# Nanobody design against a bacterial iron chaperone

Target, a bacterial iron chaperone: MTFDDYLQRIADEKPRERMRNLLLHVQRTFPELKPVIKWNQPMFTDHGTFIIGFSIAKKHIALAPEYVALEAFRDDFLARGYKLTKMLVQIPHTNNVDEALIDRVIAFNINYKKDRDGFWLPSR

Starting nanobody (numbered sequentially along the chain): DVQLVESGGGLVQPGGSLRLSCAASESIFGIRVMAWYRQGPGEQRELVAVILKDGFTVYADSVKGRFTISRDNAKNMVYLLMSNLRPEDTAVYYCNRYALGPWGQGTQVTVSS

Predicted structure:
């Protein structure tokens, strides 16, 4: 299954194109990250470890950055008007997707997990 | 196909400083991620520092507080300023677009008393 196959299952054009542009941005900015679909969600991995995942809902795109990055960038996400759950950053479809902030999160996780072997960080 | 040429390595005593340079063959303005890596004797290449187009940086724990990565988009240069060098910093240093090959020859840094 490819990202194109995933994107075709998003019925509404505007949310679909927002997700497409975000996934393309990550692929172009971090070309050594491996794109995968797991649990029906697009993800990017580095040496077999999870770096960041994305999902889409009726009213938002969600980022899954894992707990360390979510805590490290908490104030930055809130400053953009994004909503935080325990494990996700929710970007309302009415808000701008801040690609530069997402790049910072990805770079942070690449470095944080460079010497780790597990797909996920250990539970907190 | 951006070619990257590393320079500025050398032999230094512990506690010394060096500035490494990375010259790109073409504009790096559109290149959003640049990084320095190093490979010690018998070791795998490891990430040392990352700099994004907006100036955001991350550092490996082993060099944090001692090394500074910077970029000059107008000159197509990326730098690594290394301070308070230790013998364990001895390695060939490479710059790259987040591990995207091909790799340059690198520049040797040797920290020895």
């Amino acid at each position: 299954m490819t990202f194109d196959d995933y994107l075709q299952r998003i019925a509404d054009e505007k949310p679909r194109e927002r997700m497409r542009n975000l996934l393309l941005h990550v692929q172009r900015t971090f070309p050594e990250l491996k794109p995968v679909i797991k649990w029906n969600q697009p993800m990017f991995t580095d040496h077999g470890t999870f770096i960041i995942g994305f999902s889409i809902a009726k009213k938002h795109i969600a980022l899954a950055p894992e707990y360390v990055a979510l805590e490290a960038f908490r104030d930055d996400f809130l400053a953009r008007g994004y909503k935080l759950t325990k494990m996700l950053v929710q970007i309302p479809h009415t808000n701008n997707v801040d690609e530069a902030l997402i790049d910072r999160v990805i770079a942070f996780n690449i470095n944080y997990k460079k010497d780790r072997d597990g797909f996920w960080l250990p539970s907190r | 196909d951006v070619q990257l040429v590393e320079s500025g390595g050398g032999l230094v005593q512990p506690g010394g400083s060096l500035r490494l340079s990375c010259a790109a063959s073409e504009s790096i303005f559109g290149i959003r991620v640049m990084a320095w890596y190093r490979q010690g004797p018998g070791e795998q290449r490891e990430l040392v520092a990352v700099i994004l187009k907006d100036g955001f940086t991350v550092y490996a724990d082993s060099v944090k507080g001692r090394f500074t990565i910077s970029r000059d988009n107008a000159k197509n240069m990326v730098y690594l300023l290394m301070s308070n060098l230790r013998p364990e910093d001895t390695a060939v240093y490479y710059c790259n677009r987040y591990a995207l090959g091909p790799w340059g020859q690198g520049t040797q840094v040797t920290v020895s008393s």

All structures and effects on binding here are a model's best guesses, computed rather than measured.

## CDR2 and the target's R104–N111 helix

Step 1. With D54→E and F56→Y, the predicted complex seems far more loosely bound than the starting design, which remains the parent. The binder's D54 forms a salt bridge with target R104, whereas E54 only grazes A100 and R104. Y56 lies against target F73 and R104 just as F56 does, but binder L47 loses contact with target N111. The missing charge pair is a plausible cause, though the changes are not separated here.

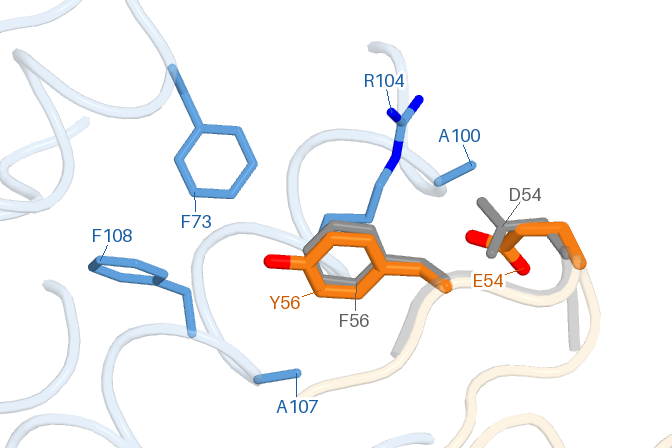
D54→E and F56→Y near target F73, A100 and R104, with old side chains in gray, new ones in orange and target residues in blue. Only one of the repeated predictions is pictured each time, with dashes for its possible hydrogen bonds; some don't hold up in repeat predictions, and the text doesn't count them.

Step 2. The computed effect of V58→L and Y59→R on binding is strongly negative. Binder V58 rests on target A107 and N111, while the longer leucine meets A107 and F108. The backbone hydrogen bond from position 59 to N111 also disappears, leaving R59 in only faint contact. Losing this hold on N111 may explain the drop, and neither change is kept.

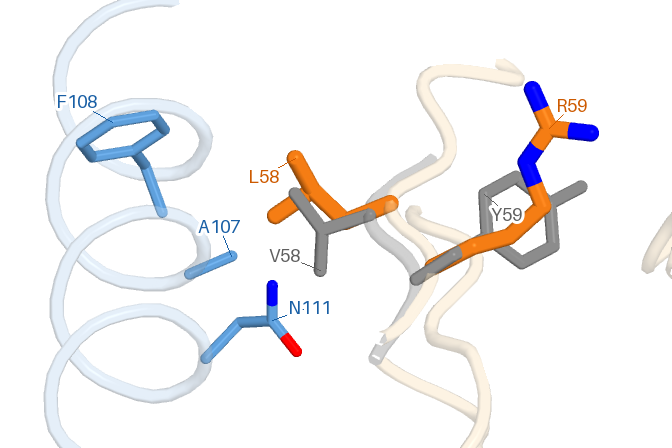
V58→L and Y59→R with target A107, F108 and N111.

Step 3. Predicted affinity for the K53→R variant stays about the same. Neither side chain makes a lasting contact with the target, so exchanging one positive residue for another probably leaves the interface undisturbed. The parent keeps K53.

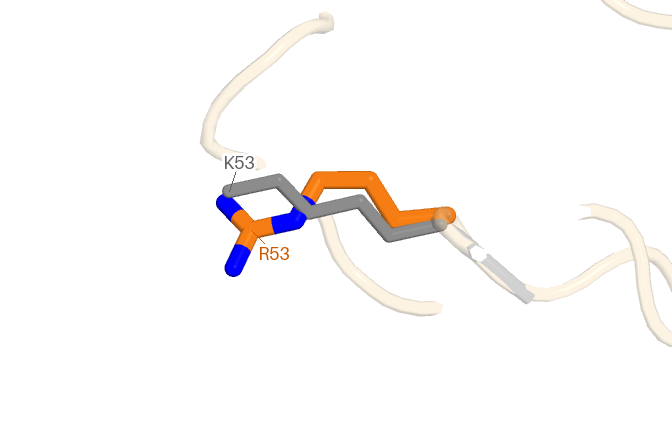
K53→R, with no target residue near enough to be drawn.

## CDR3 and the target's F30–L33 loop

Step 4. Adding F56→Y and Y98→R to the binder should make little difference to binding. Y56 again preserves the contacts with target F73 and R104. Binder Y98 nestles against target F30, E32, L33 and I110 and hydrogen-bonds to D46, while R98 lies against P31 instead. The contacts do not explain why giving up so much costs so little. The parent is unchanged.

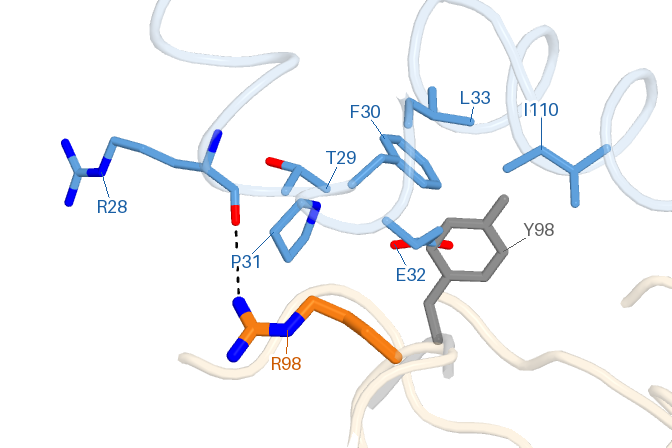
Y98→R beside target F30, P31, E32, L33 and I110.

Step 5. With A99→S and L100→Q, the modelled complex seems more tightly bound, and this variant becomes the parent. Binder A99 only brushes target E32, and S99 similarly brushes P31 and E32. Position 100 shifts more: leucine leans on target P31, whereas glutamine lies against E32 and hydrogen-bonds to it through both side chain and backbone. Closer engagement of E32 may account for the gain, but the credit belongs to the pair.

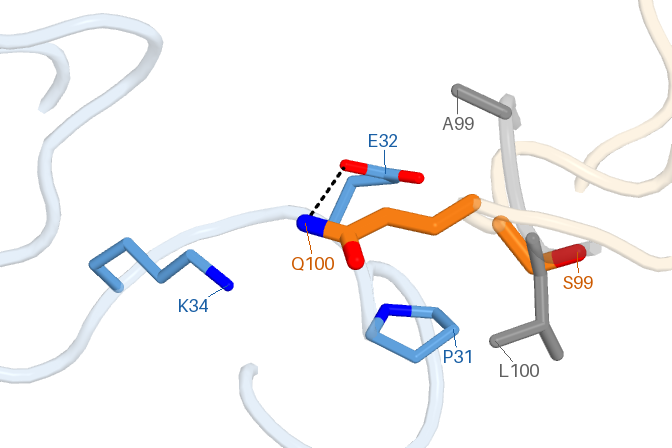
A99→S and L100→Q with target P31, E32 and K34.

## Contacts around target D103, R104 and A107

Step 6. The predicted effect of D54→E alone is negative, so D54 stays. This time the glutamate retains the salt bridge to target R104, and the contacts offer no clear explanation. One possibility is that the shorter aspartate reaches the arginine with better geometry and less flexibility to give up.

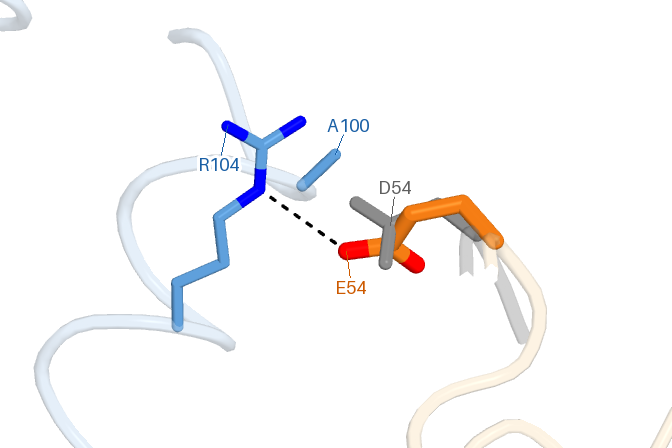
D54→E beside target A100 and R104.

Step 7. Predicted affinity for the L52→A variant goes down sharply, and the model cannot place the binder with confidence. The parent's L52 sits against target D103, R104 and A107. A methyl group presumably leaves much of that space unfilled, so leucine is retained.

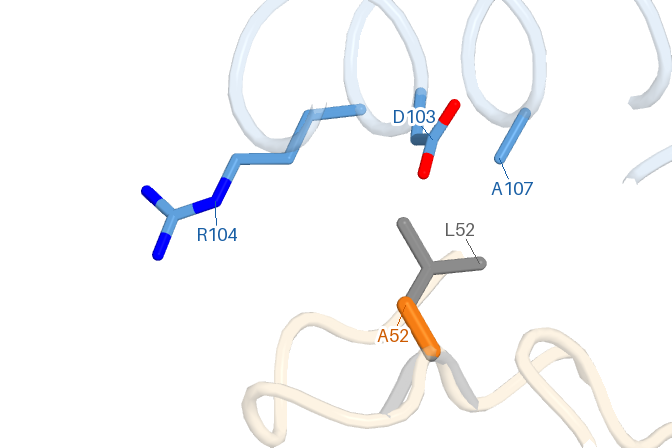
L52→A, overlaid on the parent's pose, with target D103, R104 and A107.

Step 8. Adding L52→Y and Y59→V should make binding far weaker, and again no reliable binding arrangement emerges. A tyrosine ring may be too bulky for leucine's place against target D103, R104 and A107. Valine, branched close to the main chain, could also disturb the backbone hydrogen bond from binder position 59 to target N111. Either could be responsible, and both are discarded.

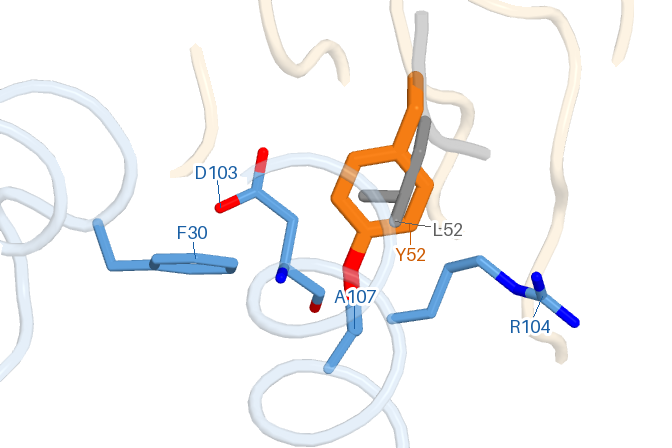
L52→Y among target F30, D103, R104 and A107.

## The P31–E32 turn and the neighboring helices

Step 9. With Q100→P, the predicted complex seems more tightly bound, making this the new parent. Proline gives up glutamine's hydrogen bonds to target E32 and rests against both P31 and E32. Nearby, binder Y98 gains a backbone-to-backbone hydrogen bond with E32, and S99 settles onto P31. Proline restricts the backbone, so it may hold CDR3 in a shape that matches this loop. Glutamine's own hydrogen bonds appear dispensable.

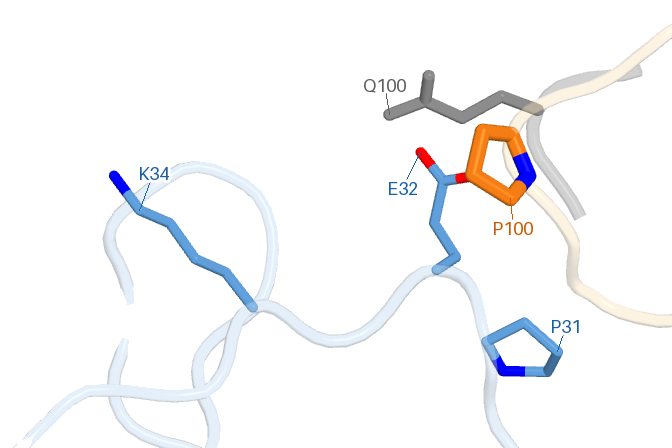
Q100→P with target P31, E32 and K34.

Step 10. The computed effect of L52→F is strongly negative, with the binder's placement left uncertain, and the parent keeps L52. Phenylalanine is hydrophobic like leucine, but larger and flat. Since alanine also fares badly, the site formed by target D103, R104 and A107 seems to select for size and shape as well as nonpolar character.

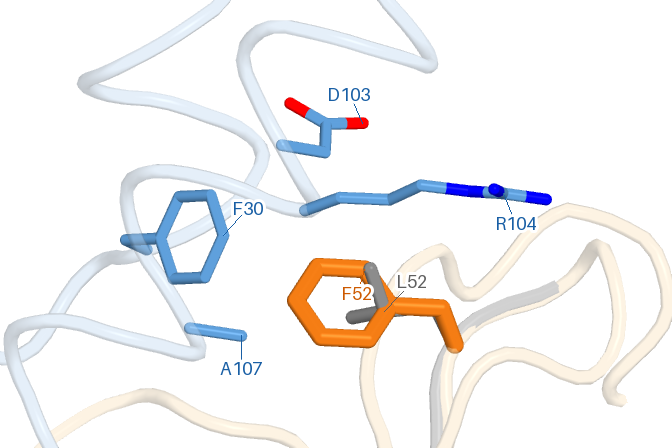
L52→F, overlaid on the parent's pose, with target F30, D103, R104 and A107.

Step 11. Predicted affinity for the variant with R32→K and D54→S goes down steeply, and it is set aside. Binder K32 lies along target H25 and T29, as the parent's arginine does. S54, short and uncharged, loses the salt bridge to target R104 and finds no steady partner. That makes position 54 the likelier cause, although a contribution from the lysine cannot be excluded.

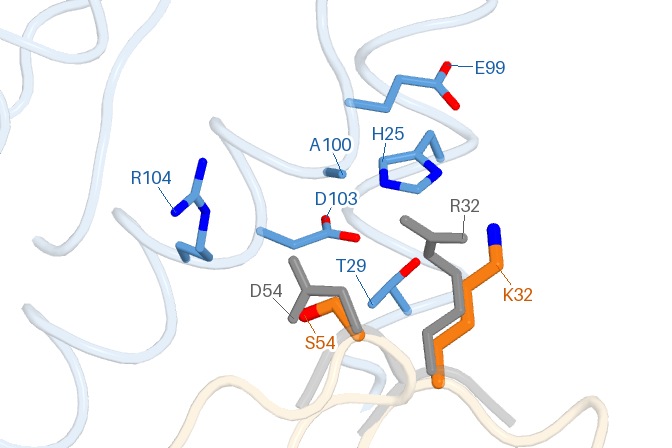
R32→K and D54→S with target H25, T29, D103 and R104.

Step 12. Adding S99→N should leave binding much as it is. Both small polar side chains rest on target P31, suggesting that this contact accepts a little extra bulk without rewarding it. The parent keeps S99.

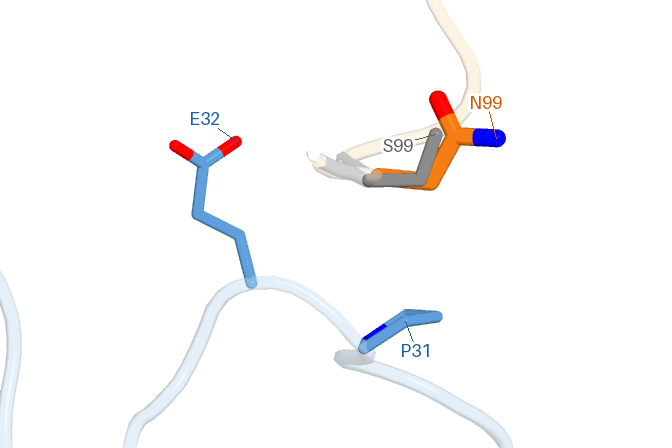
S99→N beside target P31 and E32.

## Around target R28, F30 and I110

Step 13. With R97→Q and Y98→I, the modelled complex seems far more loosely bound and has no dependable arrangement. The parent's R97 hydrogen-bonds to the backbone of target R28, which the shorter glutamine may not reach. Isoleucine lacks both the ring that Y98 sets against target F30, E32, L33 and I110 and the hydroxyl for bonding to D46. The two effects cannot be untangled, and neither change carries forward.

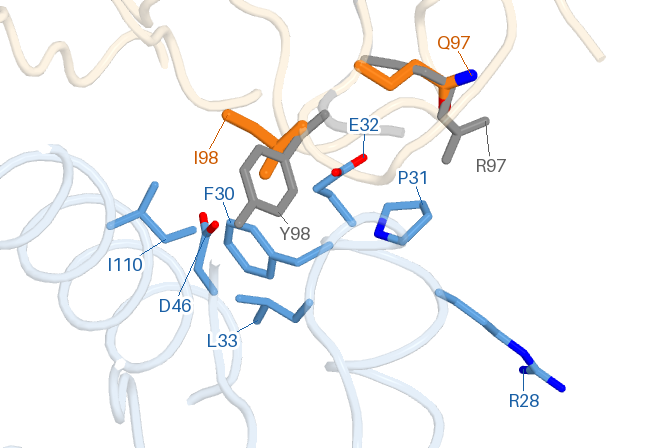
R97→Q and Y98→I, overlaid on the parent's pose, with target R28, F30, L33, D46 and I110.

Step 14. The predicted effect of Y98→A is strongly negative, and the model finds no convincing placement, so Y98 stays. Alanine removes the ring and hydroxyl that reach target F30, L33, I110 and D46. Yet arginine was tolerated in step 4, alongside F56→Y and in an earlier parent. The position may therefore need a large, long-reaching side chain more than an aromatic one specifically.

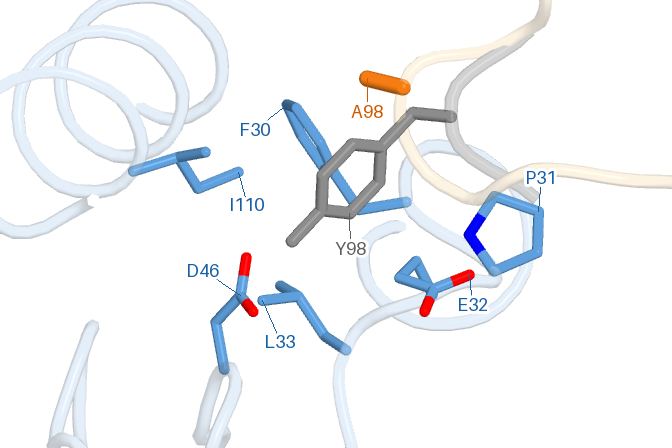
Y98→A, overlaid on the parent's pose, with target F30, E32, L33, D46 and I110.

## CDR1 and CDR2 across the target's helices

Step 15. Predicted affinity for the variant with V33→Y and F56→D goes down sharply, with no trustworthy model of the complex. Binder V33 fits against target T29 and F30, where tyrosine may be crowded. Aspartate at 56 could in principle pair with target R104, but it removes the ring that covers F73 and R104. Either change might do the damage, and the parent stands.

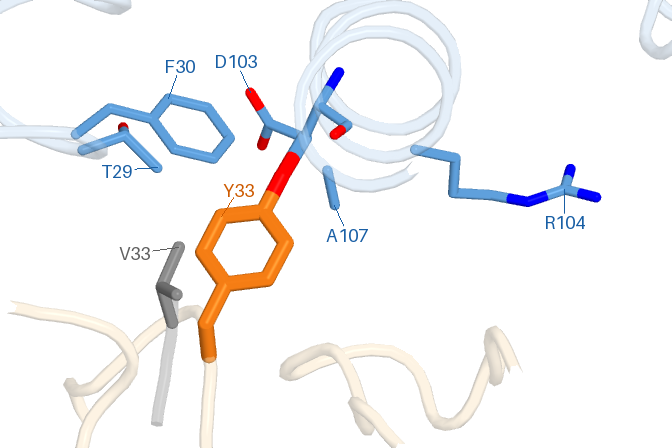
V33→Y with target T29, F30, D103, R104 and A107.

Step 16. Adding D54→Y should make binding much weaker, and it is not kept. The tyrosine leans on target A100 but forms no salt bridge with R104. The new nonpolar contact appears to be a poor substitute for a short acidic side chain facing that arginine.

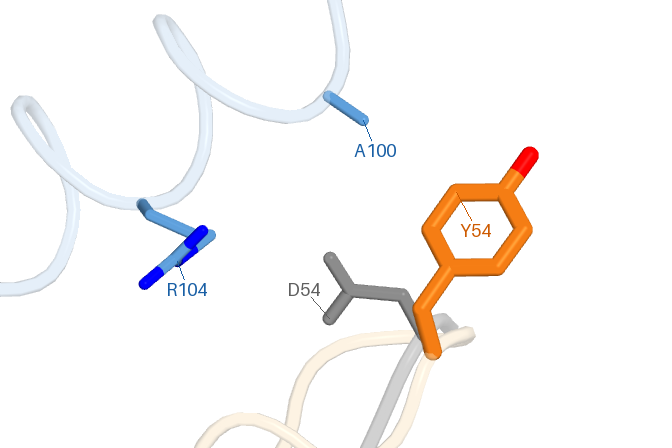
D54→Y beside target A100 and R104.

Step 17. With R32→N, the predicted complex seems about as tightly bound, and the parent keeps R32. Arginine lies along target H25 and T29. Asparagine retains T29, loses H25 and adds a hydrogen bond to target D103. These differences may offset each other, and a positive charge does not appear essential here.

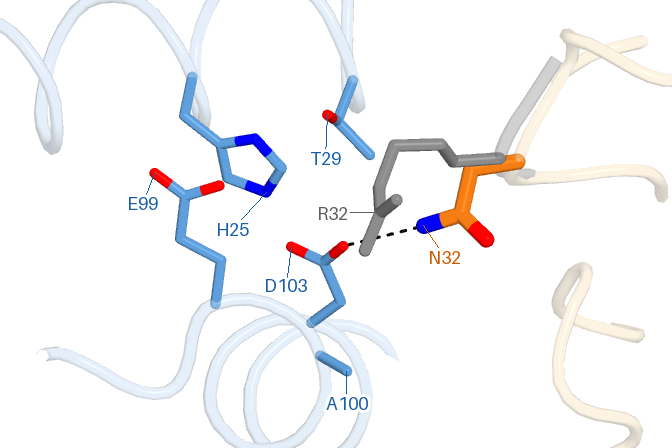
R32→N with target H25, T29 and D103.

## What the target wants from a binder

The best design overall comes from step 9. It differs from the start by A99→S and L100→P and is predicted to bind far better, with a confidently modelled interface.

Its sequence: DVQLVESGGGLVQPGGSLRLSCAASESIFGIRVMAWYRQGPGEQRELVAVILKDGFTVYADSVKGRFTISRDNAKNMVYLLMSNLRPEDTAVYYCNRYSPGPWGQGTQVTVSS

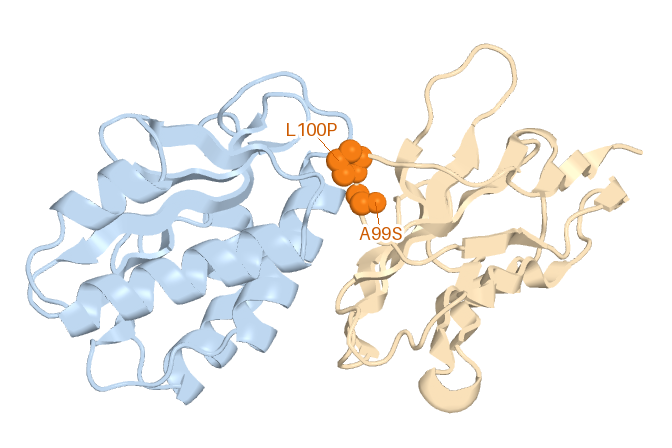
The whole final complex, with the target in pale blue, the binder in pale orange and side chains that differ from the start as orange spheres.

In CDR2, the predictions favor a medium-sized aliphatic residue at 52 against target D103, R104 and A107, and an aspartate at 54 facing R104. Avoid alanine or aromatic rings at 52, and avoid lengthening or neutralizing D54. An aromatic ring at 56 covering target F73 and R104, and a compact V33 against T29 and F30, are the safer choices, though both were changed only in pairs.

In CDR3, the predictions favor a large side chain at 98, with tyrosine reaching target F30, L33, I110 and D46, and proline at 100 against P31 and E32. Serine or asparagine serves at 99. Avoid shrinking Y98, and be cautious with R97, which bonds to the backbone of target R28.

Binder L47, V58 and the backbones of Y59 and A60 hold target N111, while binder E46 pairs with K114, albeit close to the like-charged D115. These contacts look worth preserving, though none is tested alone. There is more predicted freedom at binder position 32, which accepts asparagine, and at 53, which accepts arginine.